# Minibinder replacements against a Streptococcus ATP-binding cassette domain

The target is an ATP-binding cassette domain-containing protein from Streptococcus dysgalactiae.

Target sequence: MEILTLSHYQLEVGGNLLLSINQLHLHQGDKVFLIGDNGSGKTSFLQTLIGERRSYQGQLSLHSDVAYLLQLQAAQNQSGGEKVMASLKALFQKNASLLILDEPTNYLDLVAMEALERCLKQYPYPFVLVSHDQQFVSSVVNRCYVIRDGQLEEIDKDHF

Starting binder, our first reference: MLTDDEQREEIFERVKEAAEAHGLDLDDDVDMLIFFKHPDGDRRVTTYYVFRDGELVPVFRVQ

The predicted pose of the binder on its target:
């Protein structure tokens, strides 16, 4: 069952075409890792999925409720990791039929990252994960995409 | 070209403005925001949550 369909999708940010996706289909059971350089359009792409950014052309059809956690870099104290993990646990309890996690491992120590890994392994619904911690991610995802030269490319999940 | 962090800040500023329109002040020590887009009757709405005192607290909703 498809939960997300993109067709001839073109994302613009700040007057620049960042990402073109001819076709993308996500299904029930997809645990997706999204890779791309800083500023490549990952975050803006996720924002179009949750309906908070509309600077795209083409077709985007999403047939799922969606939860997204936005973390700001302005966290000032050293206990930020505990707060982030508590927020993630509360978010998981929402049981959204699509979960979007944009760099959830920032500010997490090793213990919190291991707890997050266990939560994601047990999460029964599809998710899209952006993280620069590729070893952590490979244990929880089953599909991988990379943004390369302004295009989205599916790669083998066992090849990073 | 905007970095990923600048893109996150942009959306947060937009949400702060929307919150002010609902009479809410999301002050500078808010560091996490949750968007939950879900059905409500025959409409789809977004409920915004902040994390406060160990729980998710809904702050406002938009259609």
């Amino acid at each position: 069952m498809e939960i997300l369909t993109l067709s001839h999708y073109q994302l613009e940010v700040g007057g620049n075409l960042l990402l073109s996706i001819n076709q993308l289909h996500l299904h029930q059971g997809d645990k997706v890792f999204l890779i791309g350089d800083n500023g490549s359009g990952k975050t803006s792409f996720l924002q179009t999925l949750i309906g908070e950014r509309r600077s795209y052309q083409g077709q985007l059809s999403l047939h799922s409720d969606v939860a997204y956690l936005l973390q700001l870099q302005a966290a000032q104290n050293q206990s930020g990791g505990e707060k982030v993990m508590a927020s993630l646990k509360a978010l998981f309890q929402k049981n959204a039929s699509l979960l979007i996690l944009d760099e959830p491992t920032n500010y997490l120590d090793l213990v919190a990252m291991e707890a997050l890994e266990r939560c994601l392994k047990q999460y029964p619904y599809p998710f899209v994960l952006v993280s620069h911690d590729q070893q952590f991610v490979s244990s929880v995802v089953n599909r991988c995409y990379v943004i390369r030269d302004g295009q989205l490319e599916e790669i083998d999940k066992d090849h990073f | 070209m905007l970095t990923d962090d600048e893109q996150r800040e942009e959306i947060f500023e937009r949400v702060k403005e929307a919150a002010e329109a609902h009479g809410l002040d999301l002050d500078d020590d808010v560091d996490m925001l949750i968007f939950f887009k879900h059905p409500d009757g025959d409409r789809r709405v977004t409920t915004y949550y902040v994390f406060r005192d160990g729980e998710l607290v809904p702050v406002f909703r938009v259609q």

All structures and binding effects here are computed rather than measured, so they may be mistaken.

## F12→L + F35→Y + K37→H + R44→K

Binder F12 lies against target L70 and L72, and binder F35 against target I50, E52, Y68 and L70. Binder K37 pairs backbones with target V66, while binder R44 hydrogen-bonds to the backbone of target S64.

Together, these replacements greatly weaken predicted affinity. H37 gains a hydrogen bond to target I50, but L12 and Y35 both lose target L70, and K44 finds no steady partner. Uncovering a hydrophobic side chain is plausibly costly, though no replacement is isolated.

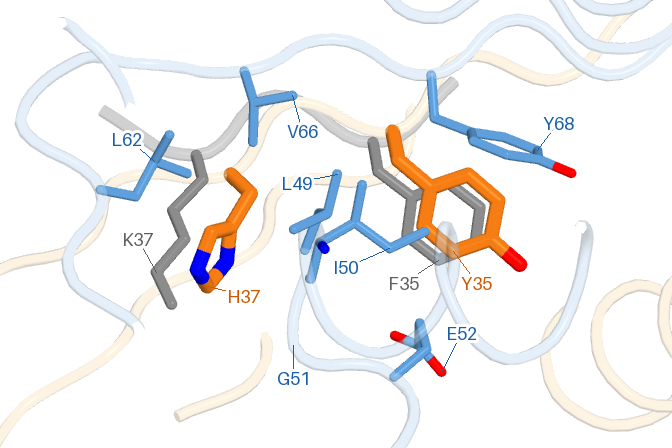
F35→Y and K37→H near target I50, E52, V66 and Y68, with old side chains gray, new ones orange and target residues blue. Dashes in these pictures mark polar contacts in a single prediction; the discussion ignores those that don't recur across predictions.

## I34→L

Binder I34, on the first strand, touches target L69 and L91.

Due to I34→L, the modelled interaction is reinforced, and this variant becomes the reference. L34 keeps both partners and also reaches target K94. Leucine branches farther from the backbone than isoleucine, which probably suits this greasy patch.

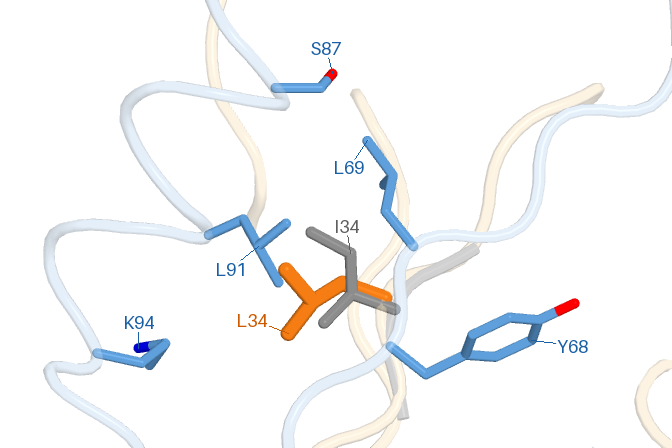
I34→L beside target L69, L91 and K94.

## D4→Y + F35→Y + Y48→H + F51→Y

Binder D4 forms a salt bridge with target K42 and hydrogen bonds with target N38 and G39. Among the binder's aromatics, F35 covers target I50, E52, Y68 and L70, Y48 hydrogen-bonds to target E52, and F51 touches target K83 and A86.

Carrying these replacements, the binder is expected to attach far less firmly. No reliable pose emerges, so new contacts cannot be read. Losing the charge at position 4 or crowding position 35 could contribute.

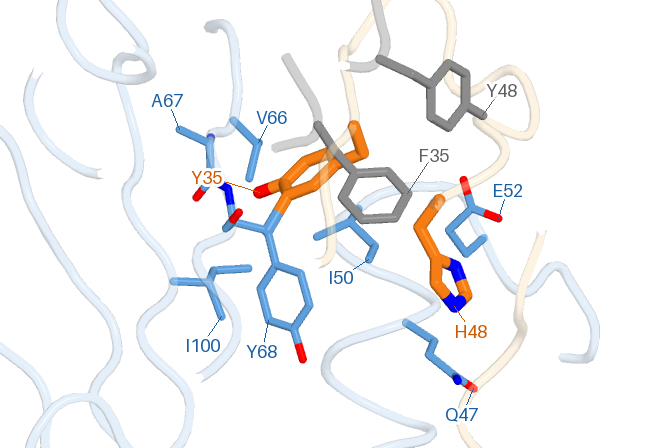
F35→Y and Y48→H near target I50, E52 and Y68.

## T3→S + Q7→V + M32→Y + F35→V

Binder T3 grazes target N38 and G39, and binder Q7 touches target T43 and hydrogen-bonds to S44 and Q47. On the binder's first strand, M32 meets target Q71, K83, V84 and S87, while F35 covers target I50, E52, Y68 and L70.

This combination helps predicted binding and becomes the reference. Y32 lies against target L69, Q71, V84 and P104, hydrogen-bonding to Q71 and the P104 backbone. V7 retains only target T43, V35 gives up target L70 but keeps its backbone pairing with Y68, and S3 remains peripheral. Tyrosine's combination of ring and hydroxyl is an attractive explanation, but the credit belongs to the group.

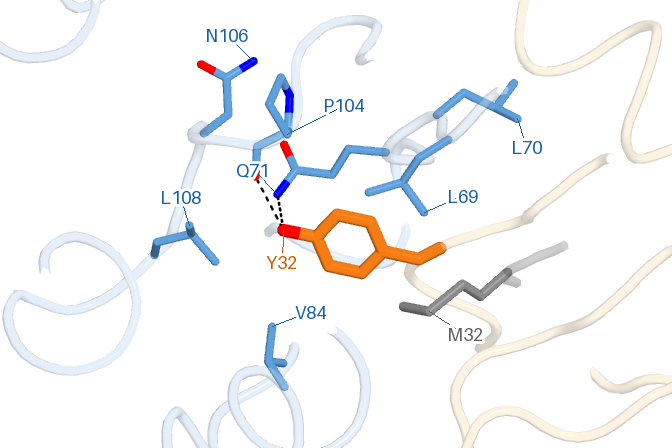
M32→Y among target L69, Q71, V84 and P104.

## E9→M

Binder E9, on the first helix, touches target L72 and Q73 and hydrogen-bonds to the Q73 backbone.

Incorporating E9→M leaves computed affinity about the same, and the reference stays. M9 keeps only the contact with target L72. A nonpolar side chain against leucine may offset the lost hydrogen bond.

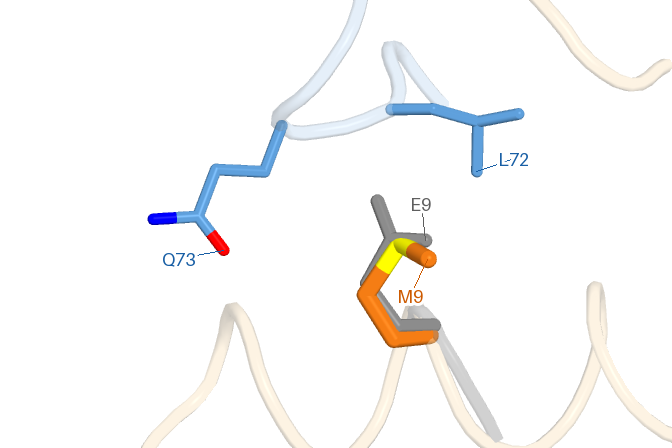
E9→M beside target L72 and Q73.

## I11→F + L33→F + P39→N + L56→F

Binder I11 touches target E52, and binder L33 meets target L70 through both backbone and side chain. Binder P39 skims target D65, while binder L56 rests on target A90 and K94.

This variant is predicted to bind far less tightly than the reference. F11 reaches target L70, F33 shifts its side chain to target L72, and F56 spreads over target L69, S87, A90 and L91; N39 stays marginal. Meanwhile binder E9 loses its hydrogen bond to target Q73. The bulky rings may distort the fit despite finding new partners.

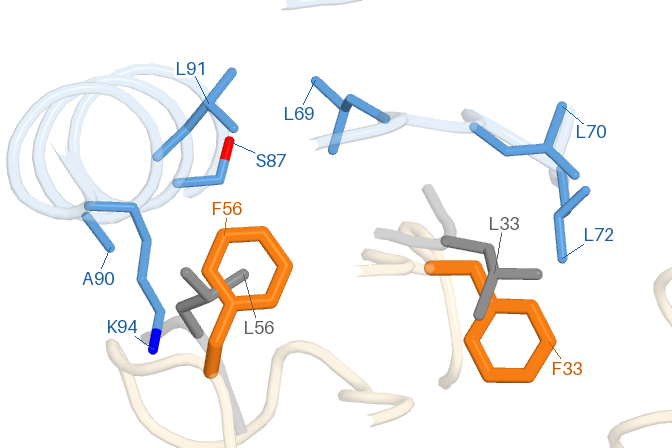
L56→F and L33→F near target L69, L70, L72, A90 and L91.

## D4→L + E9→D + K37→V + G54→A

Binder D4 pairs with the charge of target K42, and binder E9 reaches target L72 and Q73. Binder K37 pairs backbones with target V66, and binder G54 lies loosely near target K83, A86 and S87.

Predicted affinity falls sharply with this set. L4 touches target D102 but cannot form the salt bridge, and the shorter D9 loses steady contact. V37 keeps the backbone pairing and adds target I50, while A54 hardly engages. Putting leucine in a charged neighborhood is a likely, though unproven, cause.

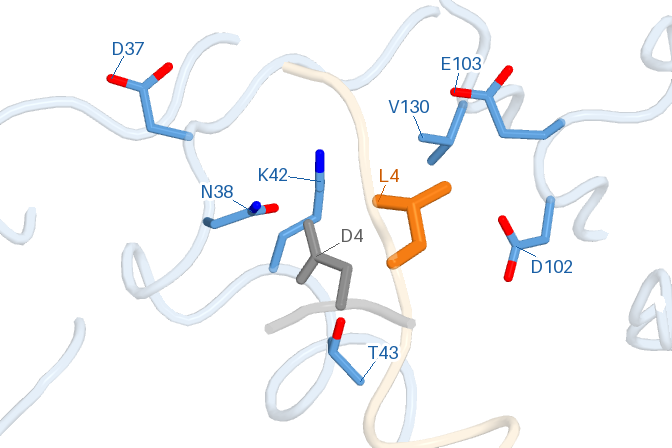
D4→L near target N38, K42, T43 and D102.

## R8→Q + E9→Y + D31→V + L34→Q

Binder R8 forms a salt bridge with target D102 and a hydrogen bond with T43, and binder E9 meets target L72 and Q73. Binder D31 pairs backbones with target L72, while binder L34 touches target A67, L69, L91 and K94.

With these replacements, the modelled interaction is severely undermined, and the binder has no dependable placement. Glutamine removes a charge at position 8 and brings a polar group to a hydrophobic patch at position 34; either could matter.

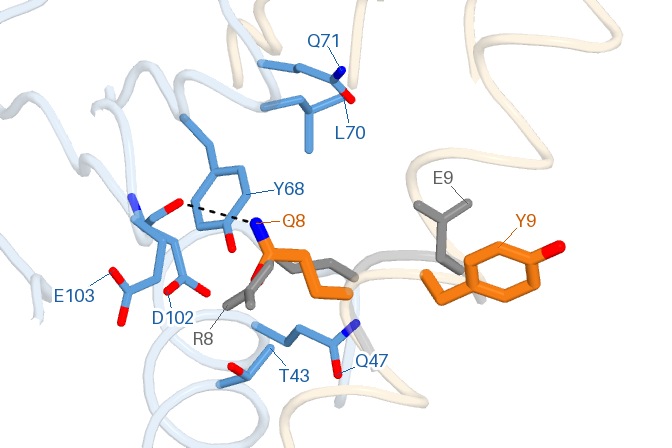
R8→Q and E9→Y, with target T43, L70, Q71 and D102.

## D28→E + D29→N + L33→H + F51→K

Binder loop residues D28 and D29 only brush target A74. Binder L33 lies on target L70, and binder F51 now sits against target L69, S87 and L88.

So altered, the binder is expected to hold on much less firmly, and its pose is uncertain. Histidine and lysine put polar groups where nonpolar side chains met target leucines, which seems more consequential than the loop changes.

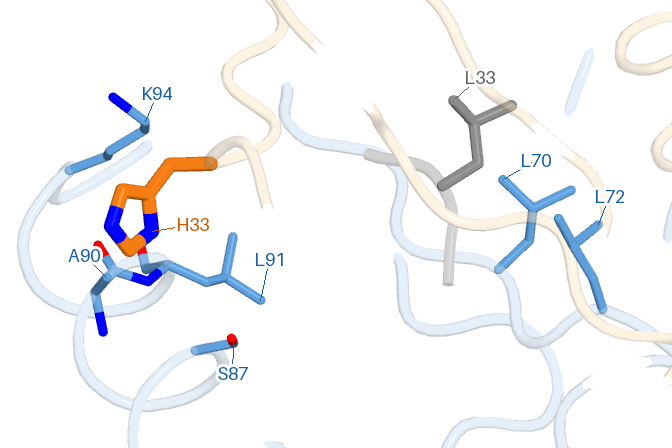
L33→H near target L70 and L72, with the variant laid onto the earlier design's pose.

## M1→P + D5→M + R44→P + Y49→S

Binder M1 touches target L18, and binder D5 touches target Q73. On the binder's second strand, R44 hydrogen-bonds to the target S64 backbone and Y49 to target K94.

These replacements hurt predicted binding. P1 only grazes target G39, while M5, P44 and S49 have no steady partners. Binder E9 also leaves target L72 and Q73. The cost may be spread over several lost contacts.

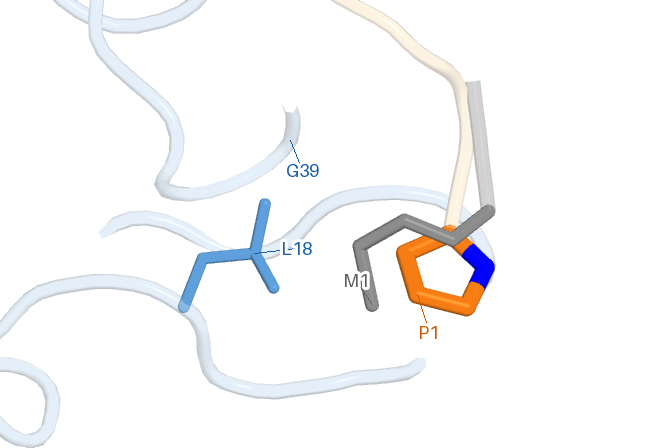
M1→P near target L18 and G39.

## R8→Q + L33→T + Y48→W + D53→E

Binder R8 and D53 form salt bridges with target D102 and K83, respectively. Binder L33 lies on target L70, and binder Y48 hydrogen-bonds to target E52.

Incorporating this set greatly reduces computed affinity and leaves no trustworthy pose. R8→Q again accompanies such a collapse, suggesting that the arginine matters. However, threonine also offers less hydrophobic surface, and tryptophan lacks tyrosine's hydroxyl.

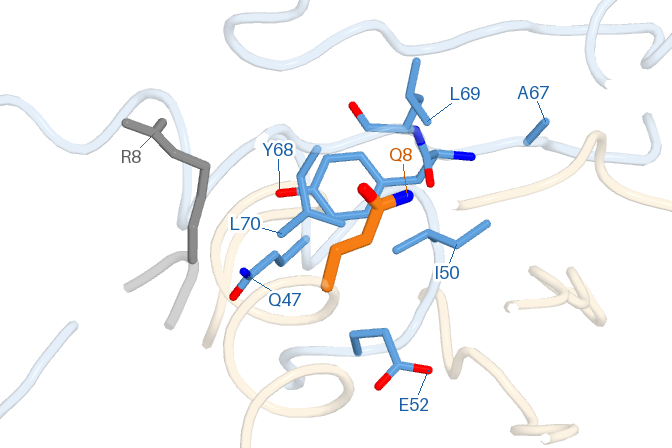
R8→Q with target Q47, Y68 and L70, the variant laid onto the earlier design's pose.

## D5→M

Binder D5, near the start of the first helix, touches target Q73. Here it is replaced alone.

The D5→M variant is predicted to bind less tightly than the reference. M5 still touches target Q73, but binder E9 loses target L72 and its hydrogen bond to Q73, as in the earlier variant containing M5. Methionine may disturb how this helix sits.

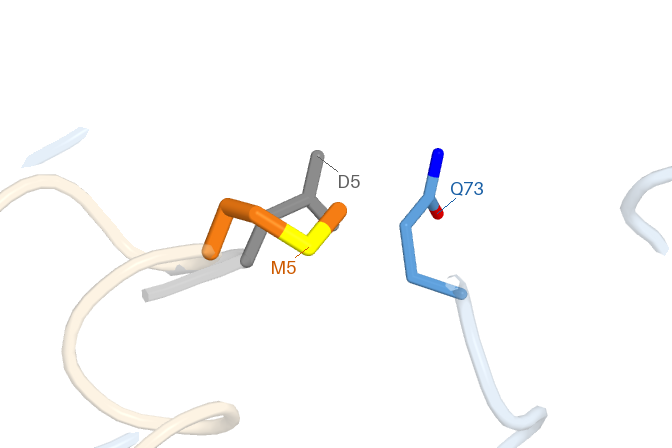
D5→M beside target Q73.

## V59→E

Binder V59, on the third strand, has no steady contact with the target.

V59→E weakens predicted affinity. E59 makes no steady contact either, although binder E9 loses target L72 and Q73. The local contacts do not explain this result; glutamate may support the binder's sheet less well than valine.

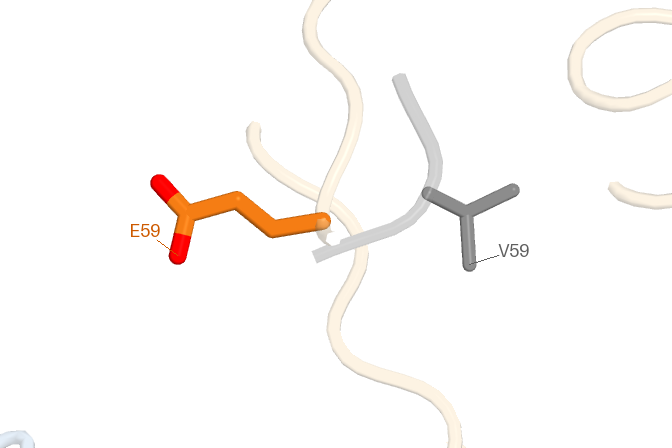
V59→E, with the old binder laid onto the new pose and no target residue close enough to draw.

## I11→L

Binder I11, on the first helix, touches only target E52.

Due to I11→L, the modelled interaction is strengthened, and this variant becomes the reference. L11 keeps target E52 and extends to Q47, Y68 and L70. Leucine's shape probably fills this space better than isoleucine's, without the bulk of the phenylalanine tried earlier.

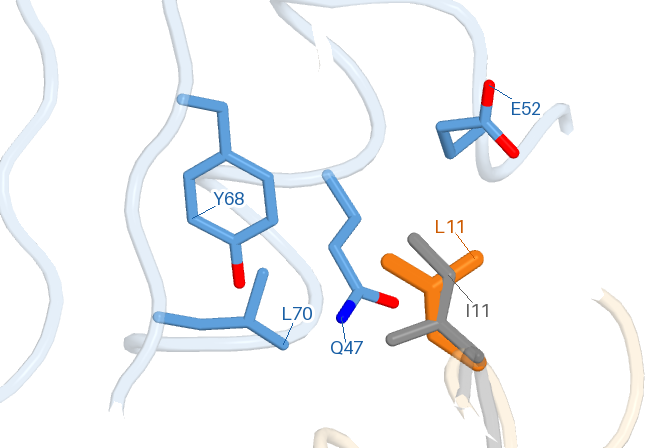
I11→L among target Q47, E52, Y68 and L70.

## V7→E + E9→Q + Y32→R + L34→I

Binder V7 touches target T43, and binder E9 meets target L72 and Q73. Binder Y32 lies against target L69, Q71, V84 and P104, and binder L34 against target A67, L69, L91 and K94.

Carrying these replacements, the binder is expected to attach less firmly. E7 gains hydrogen bonds to target S44 and a salt bridge with target R53, but binder E10 loses its own bridge to R53, and Q9 scarcely reaches the target. R32 hydrogen-bonds to target Q71 and N106 while abandoning V84 and P104. I34 loses target A67 and K94, consistent with the earlier preference for leucine. The new polar bonds apparently fail to repay the lost packing.

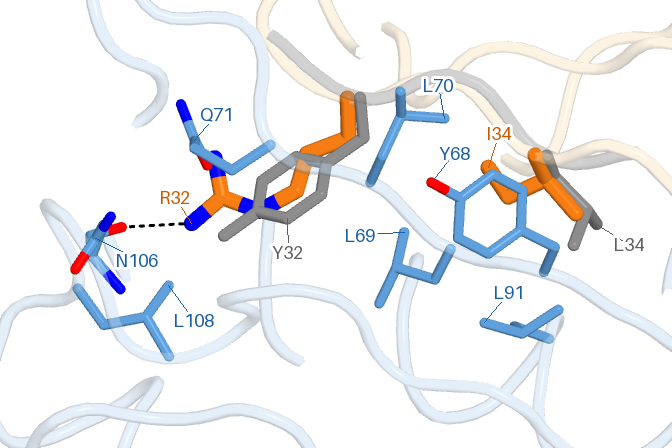
Y32→R and L34→I near target L69, Q71, L91 and N106.

## F36→E

Binder F36, on the first strand, spans target D65, V66, A67, K94 and A96.

F36→E hurts predicted binding. E36 forms a salt bridge with target K94 but loses the ring's other partners. An exposed ion pair is probably poor compensation for broad nonpolar coverage.

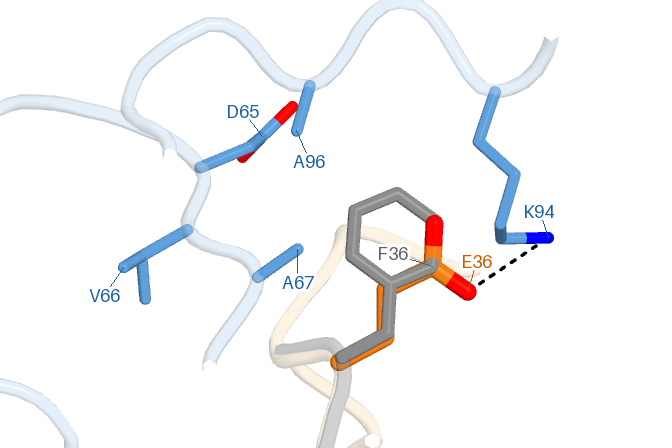
F36→E among target D65, A67, K94 and A96.

## The final design and what the target favors

The best design is the I11→L variant, carrying T3→S + Q7→V + I11→L + M32→Y + I34→L + F35→V. It has a confidently modelled interface and is predicted to bind far better than the start.

Final sequence: MLSDDEVREELFERVKEAAEAHGLDLDDDVDYLLVFKHPDGDRRVTTYYVFRDGELVPVFRVQ

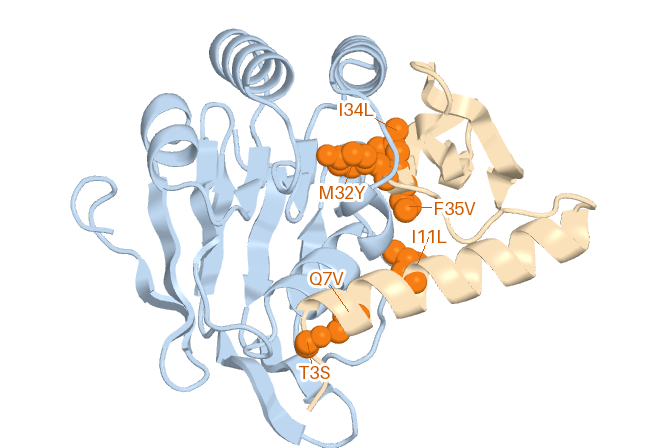
The final complex, with the target pale blue, the binder pale orange and side chains that differ from the start as orange spheres.

The predictions favor a binder strand, residues 31 to 37, that pairs backbones with target V66, Y68, L70 and L72, with a helix alongside. Single replacements give the clearest guidance: leucine at binder 11 against target Y68 and L70, leucine at 34 against target L69 and L91, and phenylalanine over glutamate at 36. They also favor keeping binder D5 and V59, while position 9 tolerates methionine.

Grouped replacements suggest, less certainly, tyrosine at binder 32, valine at 7 and 35, and nonpolar L33 and F51. They support retaining the charges of binder D4 and R8 opposite target K42 and D102, and binder Y48 and Y49 for hydrogen bonds to target E52 and K94.

The predictions argue against adding several bulky rings at once, placing polar groups against the target's leucines, or trading broad packing for a salt bridge.